Q: The target is a DUF3788 domain-containing protein from Bacteroidota.

Target sequence: MEAQMLLRDADIFPSDKILEEALGKNIHNVLLSFLEAVTNKEYGLVIEWRYYNDGKAWLGKAVYKKKTIFWLSVWEGFFKTSFFFTEKHLEAIAELDISETIKDEFAKAKTIGKLISMIFDVNKEDQLDDLLTVVRFKKSLK

Starting nanobody, numbered sequentially: EVQLVESGGGLVQAGGSLRLSCVASGIDLSFRSMAWYRQPPGNERDWVATIALGEKDYADSVKGRFTVSRDNAKNTLYLQMNSLEPEDTATYYCWDYLKDIWGQGTLVTVSS

Predicted complex (target, then binder):
Amino acid sequence: MEAQMLLRDADIFPSDKILEEALGKNIHNVLLSFLEAVTNKEYGLVIEWRYYNDGKAWLGKAVYKKKTIFWLSVWEGFFKTSFFFTEKHLEAIAELDISETIKDEFAKAKTIGKLISMIFDVNKEDQLDDLLTVVRFKKSLK
Amino acid sequence: EVQLVESGGGLVQAGGSLRLSCVASGIDLSFRSMAWYRQPPGNERDWVATIALGEKDYADSVKGRFTVSRDNAKNTLYLQMNSLEPEDTATYYCWDYLKDIWGQGTLVTVSS
């Protein structure tokens, strides 16, 4: 059974309470830890929530100095972070200090035109170290 | 079952416009990674445009002339093609990344 995308009511902003109701306490705590890390002064990201009519759901866009770092969506049982790279980033990503599973999945991913997605389905805190490494890498790109 | 059906192709004079439609069934198009490709006669299938979450991207040859969009109420992906040139003559296909499913295509012929 495919997971269900949540936050689909345009009239209900994804406040902290709404995010906890959608994800449950444990996964919401993981999300809070992640968002606290990426929005602190060291990382400097801003999360912009908007309702997108073409998908009829709220998405978070994580921005650093007008550059999109990742997209955030909320699903039944996890939150998803979606990064977009191009083929010029393949070698650098292969050398990141992240799990080989993530690097293998990225190396095998099909392109969507020029874009290659790197996706984290996050429901555990031990996934955050890799995720933050990718955030720093994406921030560093021109 | 998942199906993609393109329509809206036809004969148009250079400088004209067409809007292609790709109607999906069996999937929800919300935020899906999808693309338009085209195959000119006797040539390989070339990428035209991508839509993925809030990202849109285009081949250099069509930037500024083509726009990809979708309408979830109609479960339809669109390609608006303006300022058409004879080199845009091709069969146009929509593609769903996740299911790796293609439509059957719609022919666009641009006459000089």

A: All structures and binding outcomes here are computed rather than measured.

Q: Is Y97S, in CDR3, an improvement or a regression?

A: Neither; predicted binding is on par. Tyr97 packs against target Lys110 and Ile112. Serine keeps only Ile112, but binder Trp95 picks up Lys110, which may compensate. Elsewhere, binder Arg70 and Asn72 lose contacts with target Asp54. The start remains the working design.

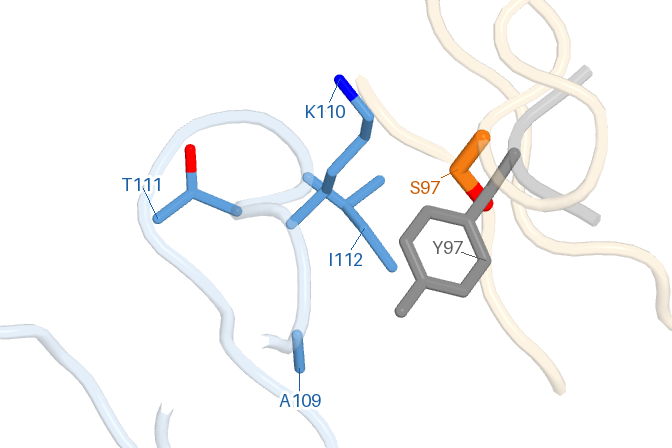
Y97S near target Lys110 and Ile112, with the old side chain gray, the new one orange and target residues blue. In every panel, a dashed line is a polar contact in that particular model; the text counts only contacts that most of the models share.

Q: How would you categorise S30Y, in CDR1?

A: Affinity-neutral in the model, so Ser30 stays. Tyrosine gives up serine's hydrogen bond to the target's Gly55 backbone but extends the packing to target Arg8 and Lys56, apparently an even trade.

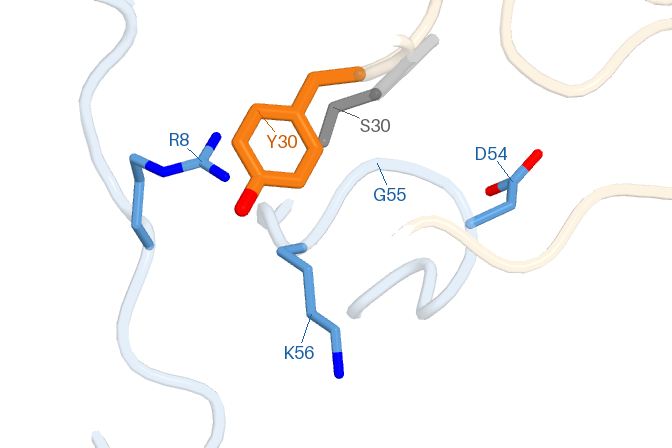
S30Y beside target Arg8, Gly55 and Lys56.

Q: Does the binder attach better after Y97F?

A: No, it is predicted to attach less well, and Tyr97 stays. The complex cannot be modelled reliably. Phenylalanine lacks the hydroxyl that tyrosine and serine share, but the contacts don't show why that would matter.

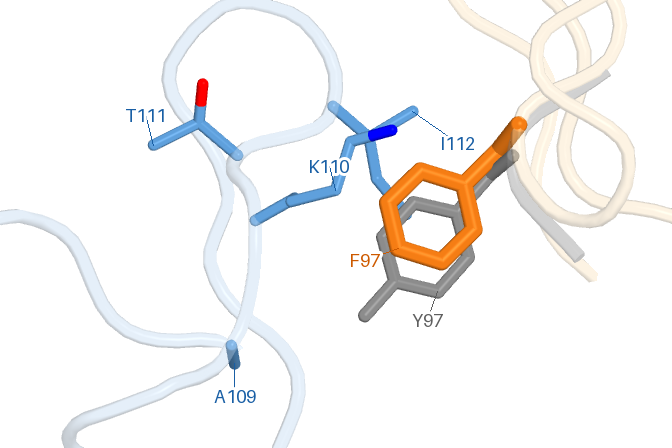
Y97F beside target Lys110 and Ile112.

Q: T50W, in CDR2: good idea or bad?

A: Bad; predicted binding drops sharply, so it is discarded. Thr50 sits against target Ile112 and hydrogen-bonds to its backbone. Tryptophan yields no trustworthy complex, probably because it is too bulky here.

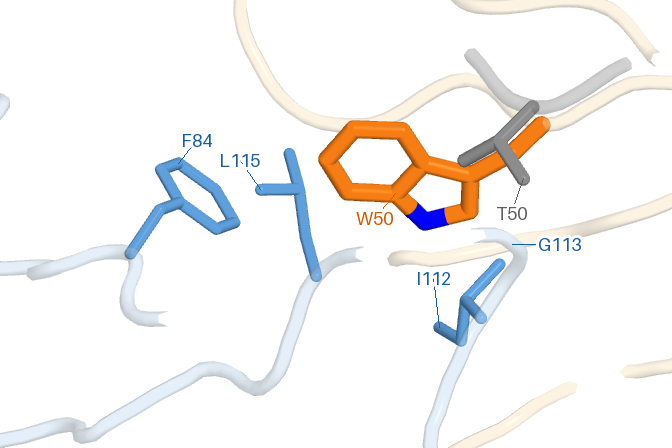
T50W near target Phe84, Ile112 and Leu115.

Q: Does W95Q, in CDR3, improve on the working design?

A: No, it is a large predicted regression. Trp95 only grazes target Lys110, Thr111 and Ile112, yet glutamine leaves the binding position uncertain. The ring, which stays, may support the nanobody's own loop.

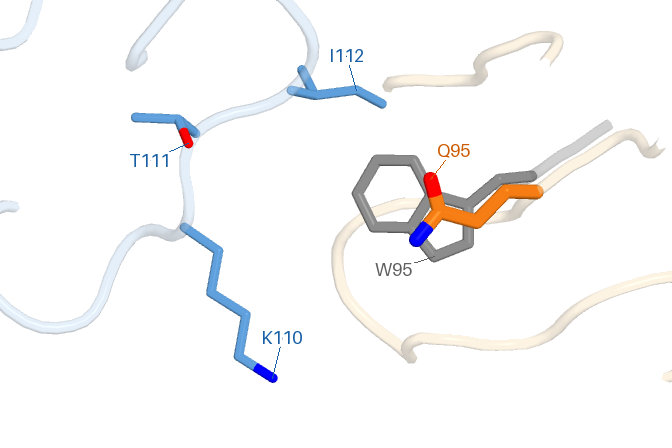
W95Q near target Lys110, Thr111 and Ile112.

Q: Which category fits F31V, in CDR1?

A: Strongly affinity-reducing, by prediction, so Phe31 is kept. Its ring nestles among target Met5, Tyr52, Gly55, Ala57 and Leu59. Valine gives no dependable model and is probably too short to fill this largely hydrophobic patch.

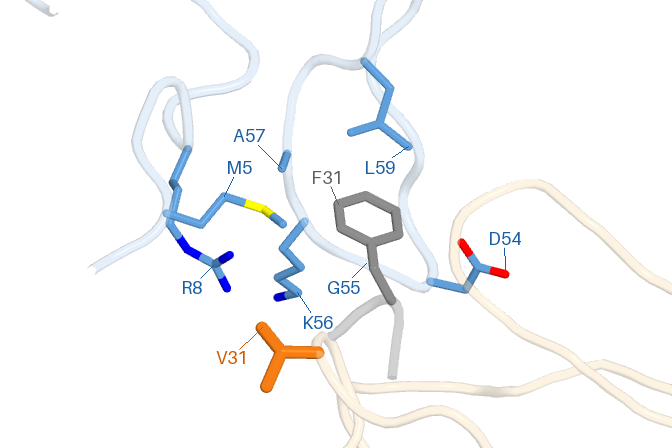
F31V among target Met5, Gly55, Ala57 and Leu59.

Q: Is attachment tighter with T50D?

A: No, it is expected to be far weaker, and Thr50 stays. No convincing complex forms. Putting a charge against the target's hydrophobic Ile112 probably costs too much in shed water.

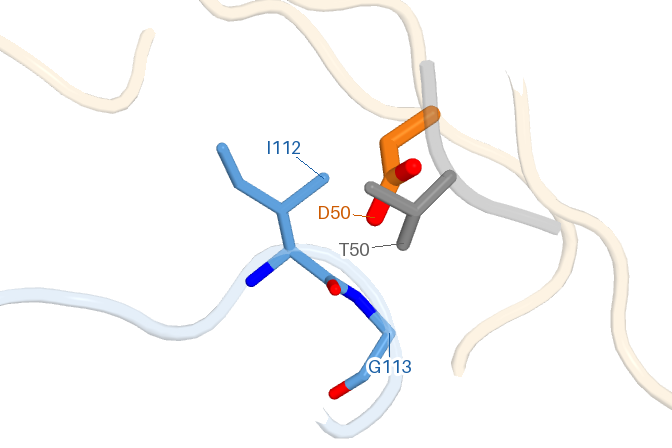
T50D beside target Ile112 and Gly113.

Q: Is S33G, in CDR1, a good idea?

A: It makes little difference; modelled binding holds steady. Ser33 rests against target Ile112 and glycine hardly reaches it, suggesting that this contact contributes little. The working design is unchanged.

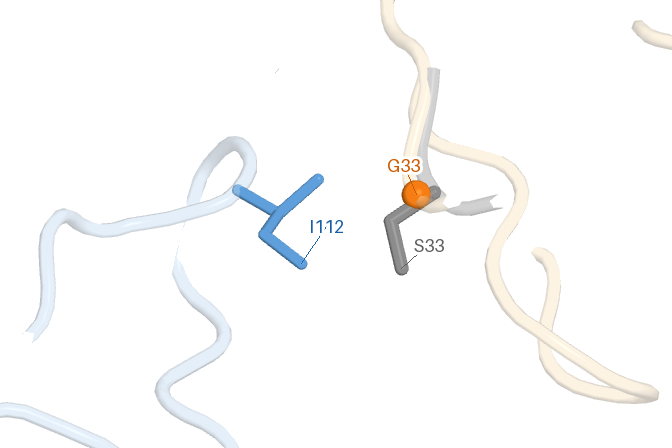
S33G beside target Ile112.

Q: Is S33F/E55V, spanning CDR1 and CDR2, an improvement or a regression?

A: A predicted improvement, and the new working design. Phe33 trades serine's contact with target Ile112 for packing on Phe84, Ser117 and Ile119. Val55 loses glutamate's hydrogen bond to target Trp71 and lightly brushes Trp71, Phe84 and Leu115.

Elsewhere, binder Ala35 meets target Ile112, and binder Tyr97 gains target Thr111 and a hydrogen bond to the Lys110 backbone. Binder Thr50 loses its hydrogen bond. Nonpolar side chains plausibly suit this hydrophobic surface, but neither mutation can be credited alone.

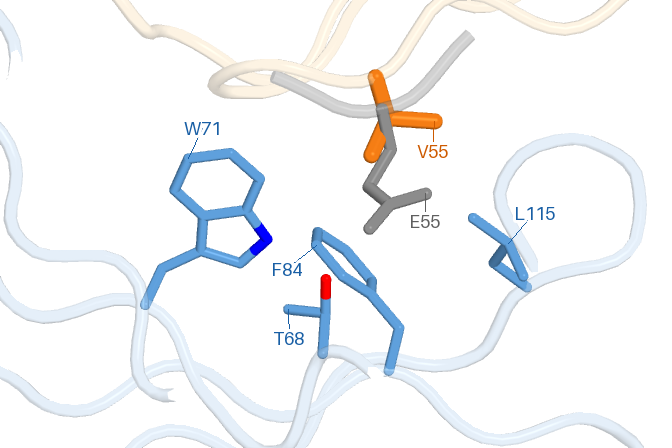
E55V near target Trp71, Phe84 and Leu115.

Q: How does T50I classify?

A: As affinity-neutral in the prediction, and it is not adopted. Isoleucine keeps target Ile112 and adds Leu115, while binder Arg70 loses its salt bridge and Tyr97 loses target Thr111. Being compact and uncharged like threonine may let it fit where tryptophan and aspartate seemingly cannot.

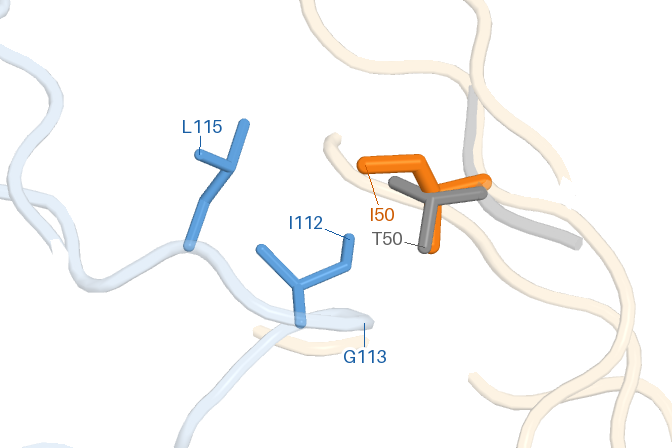
T50I beside target Ile112 and Leu115.

Q: Does K56T, in CDR2, help the binder attach?

A: No, predicted attachment is about as before, so binder Lys56 stays. Neither side chain makes lasting contact with the target, and only a few contacts shift around target Thr111 and Ile112.

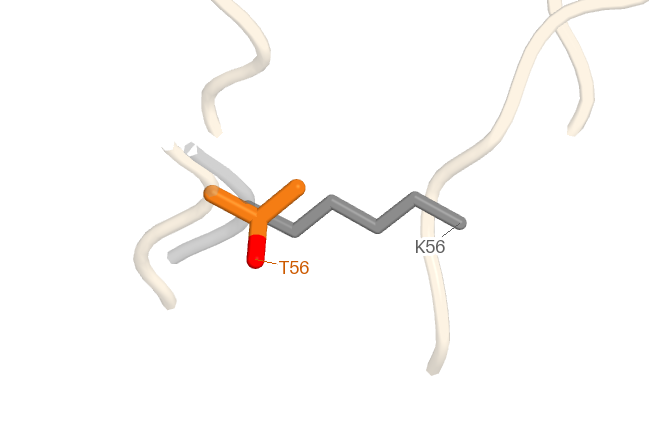
K56T, with no target residue close enough to be drawn.

Q: I27V/L53I, in CDR1 and CDR2: good idea or bad?

A: Bad; computed binding drops, and both are discarded. Neither residue at binder position 27 holds a target contact, and Ile53 meets target Leu59, Trp71 and Phe84 just as leucine does. However, binder Ala35 loses target Ile112 as Phe33 gains it, and Tyr97 loses target Thr111 and its hydrogen bond to Lys110. Either mutation could be responsible.

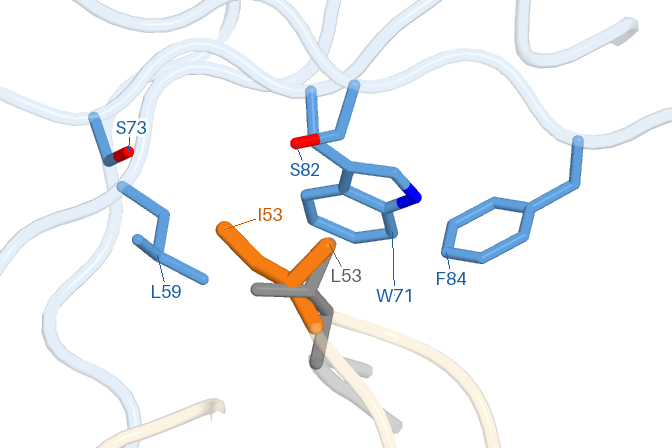
L53I among target Leu59, Trp71 and Phe84.

Q: Is S30G a step forward or back?

A: Forward in predicted binding, and it joins the working design. Glycine gives up the hydrogen bond to target Gly55 and only skims Asp54 and Gly55. Binder Thr50 regains its hydrogen bond to target Ile112, though Tyr97 and Asp100 lose some packing. Glycine's flexibility may let the loop settle in a way serine and tyrosine do not.

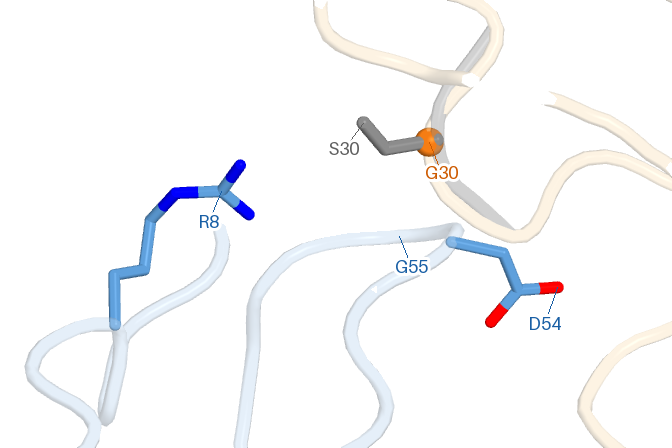
S30G near target Asp54 and Gly55.

Q: Where does L98K, in CDR3, fall?

A: It is affinity-enhancing in the model and is carried forward. Both side chains only graze target Glu2, and binder Asn72 loses target Gly55, so the contacts don't explain the gain. Longer-range attraction between lysine and Glu2 is one possibility.

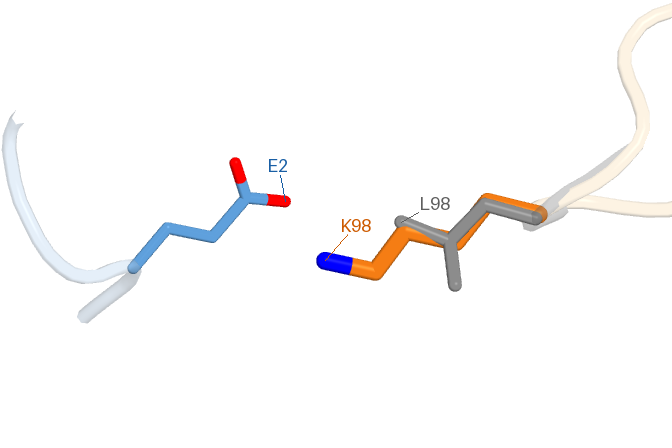
L98K near target Glu2.

Q: Does the binder hold on better with G54M, in CDR2?

A: Yes, it is predicted to, and the working design takes it. Glycine scarcely reaches target Trp71, whereas methionine lies against Tyr52, Asp54 and Trp71. Binder Phe31 and Asn72 also gain target Asp54, while Leu53 loses target Leu59. The flexible, nonpolar chain probably fills empty space by the aromatic rings.

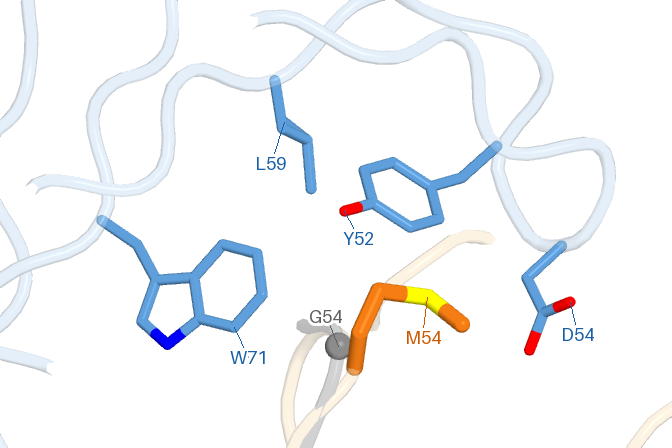
G54M against target Tyr52, Asp54 and Trp71.

Q: Is K99Y, in CDR3, a good idea or a bad one?

A: Neither; expected binding holds steady, so Lys99 stays. Lysine has no stable target contact, and tyrosine merely brushes target Glu2, apparently too lightly to matter.

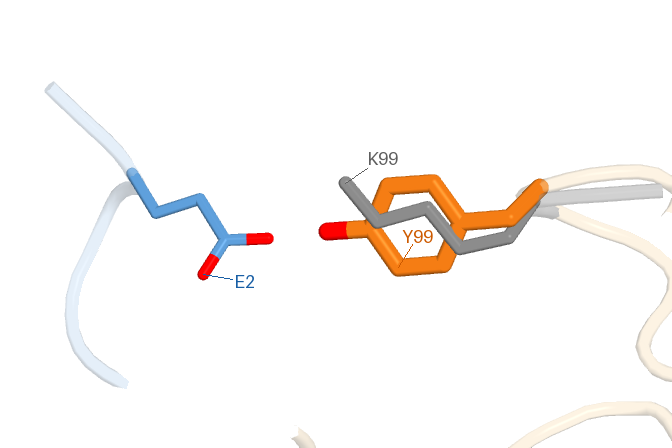
K99Y near target Glu2.

Q: Which candidate is best overall?

A: The one carrying S30G/S33F/G54M/E55V/L98K. It is predicted to bind far better than the start, with a confidently modelled interface.

Its sequence: EVQLVESGGGLVQAGGSLRLSCVASGIDLGFRFMAWYRQPPGNERDWVATIALMVKDYADSVKGRFTVSRDNAKNTLYLQMNSLEPEDTATYYCWDYKKDIWGQGTLVTVSS

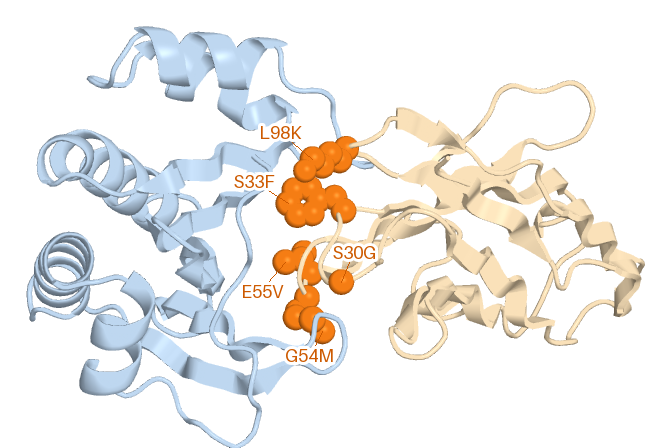
The final complex, with the target pale blue, the binder pale orange and side chains that differ from the start as orange spheres.

Q: What does this target want from a binder?

A: The predictions favor hydrophobic coverage of its strands. Binder Phe31 supplies a large ring against target Met5, Tyr52, Ala57 and Leu59. Binder Phe33, Ala52, Leu53, Met54 and Val55 together cover target Trp71, Phe84 and their neighbors, with the value of Phe33 and Val55 shown only as a pair.

Along the target loop from Lys110 to Lys114, they favor a compact, uncharged residue at binder position 50, tryptophan at 95, and tyrosine or serine at 97, with framework Trp47 packed alongside. Binder Arg70 pairs with target Asp54, and glycine at 30 and lysine at 98 help despite little direct contact.

The changes to avoid, by these predictions, are shrinking Phe31, putting great bulk or negative charge at 50, glutamine at 95, phenylalanine at 97, and the I27V/L53I pair.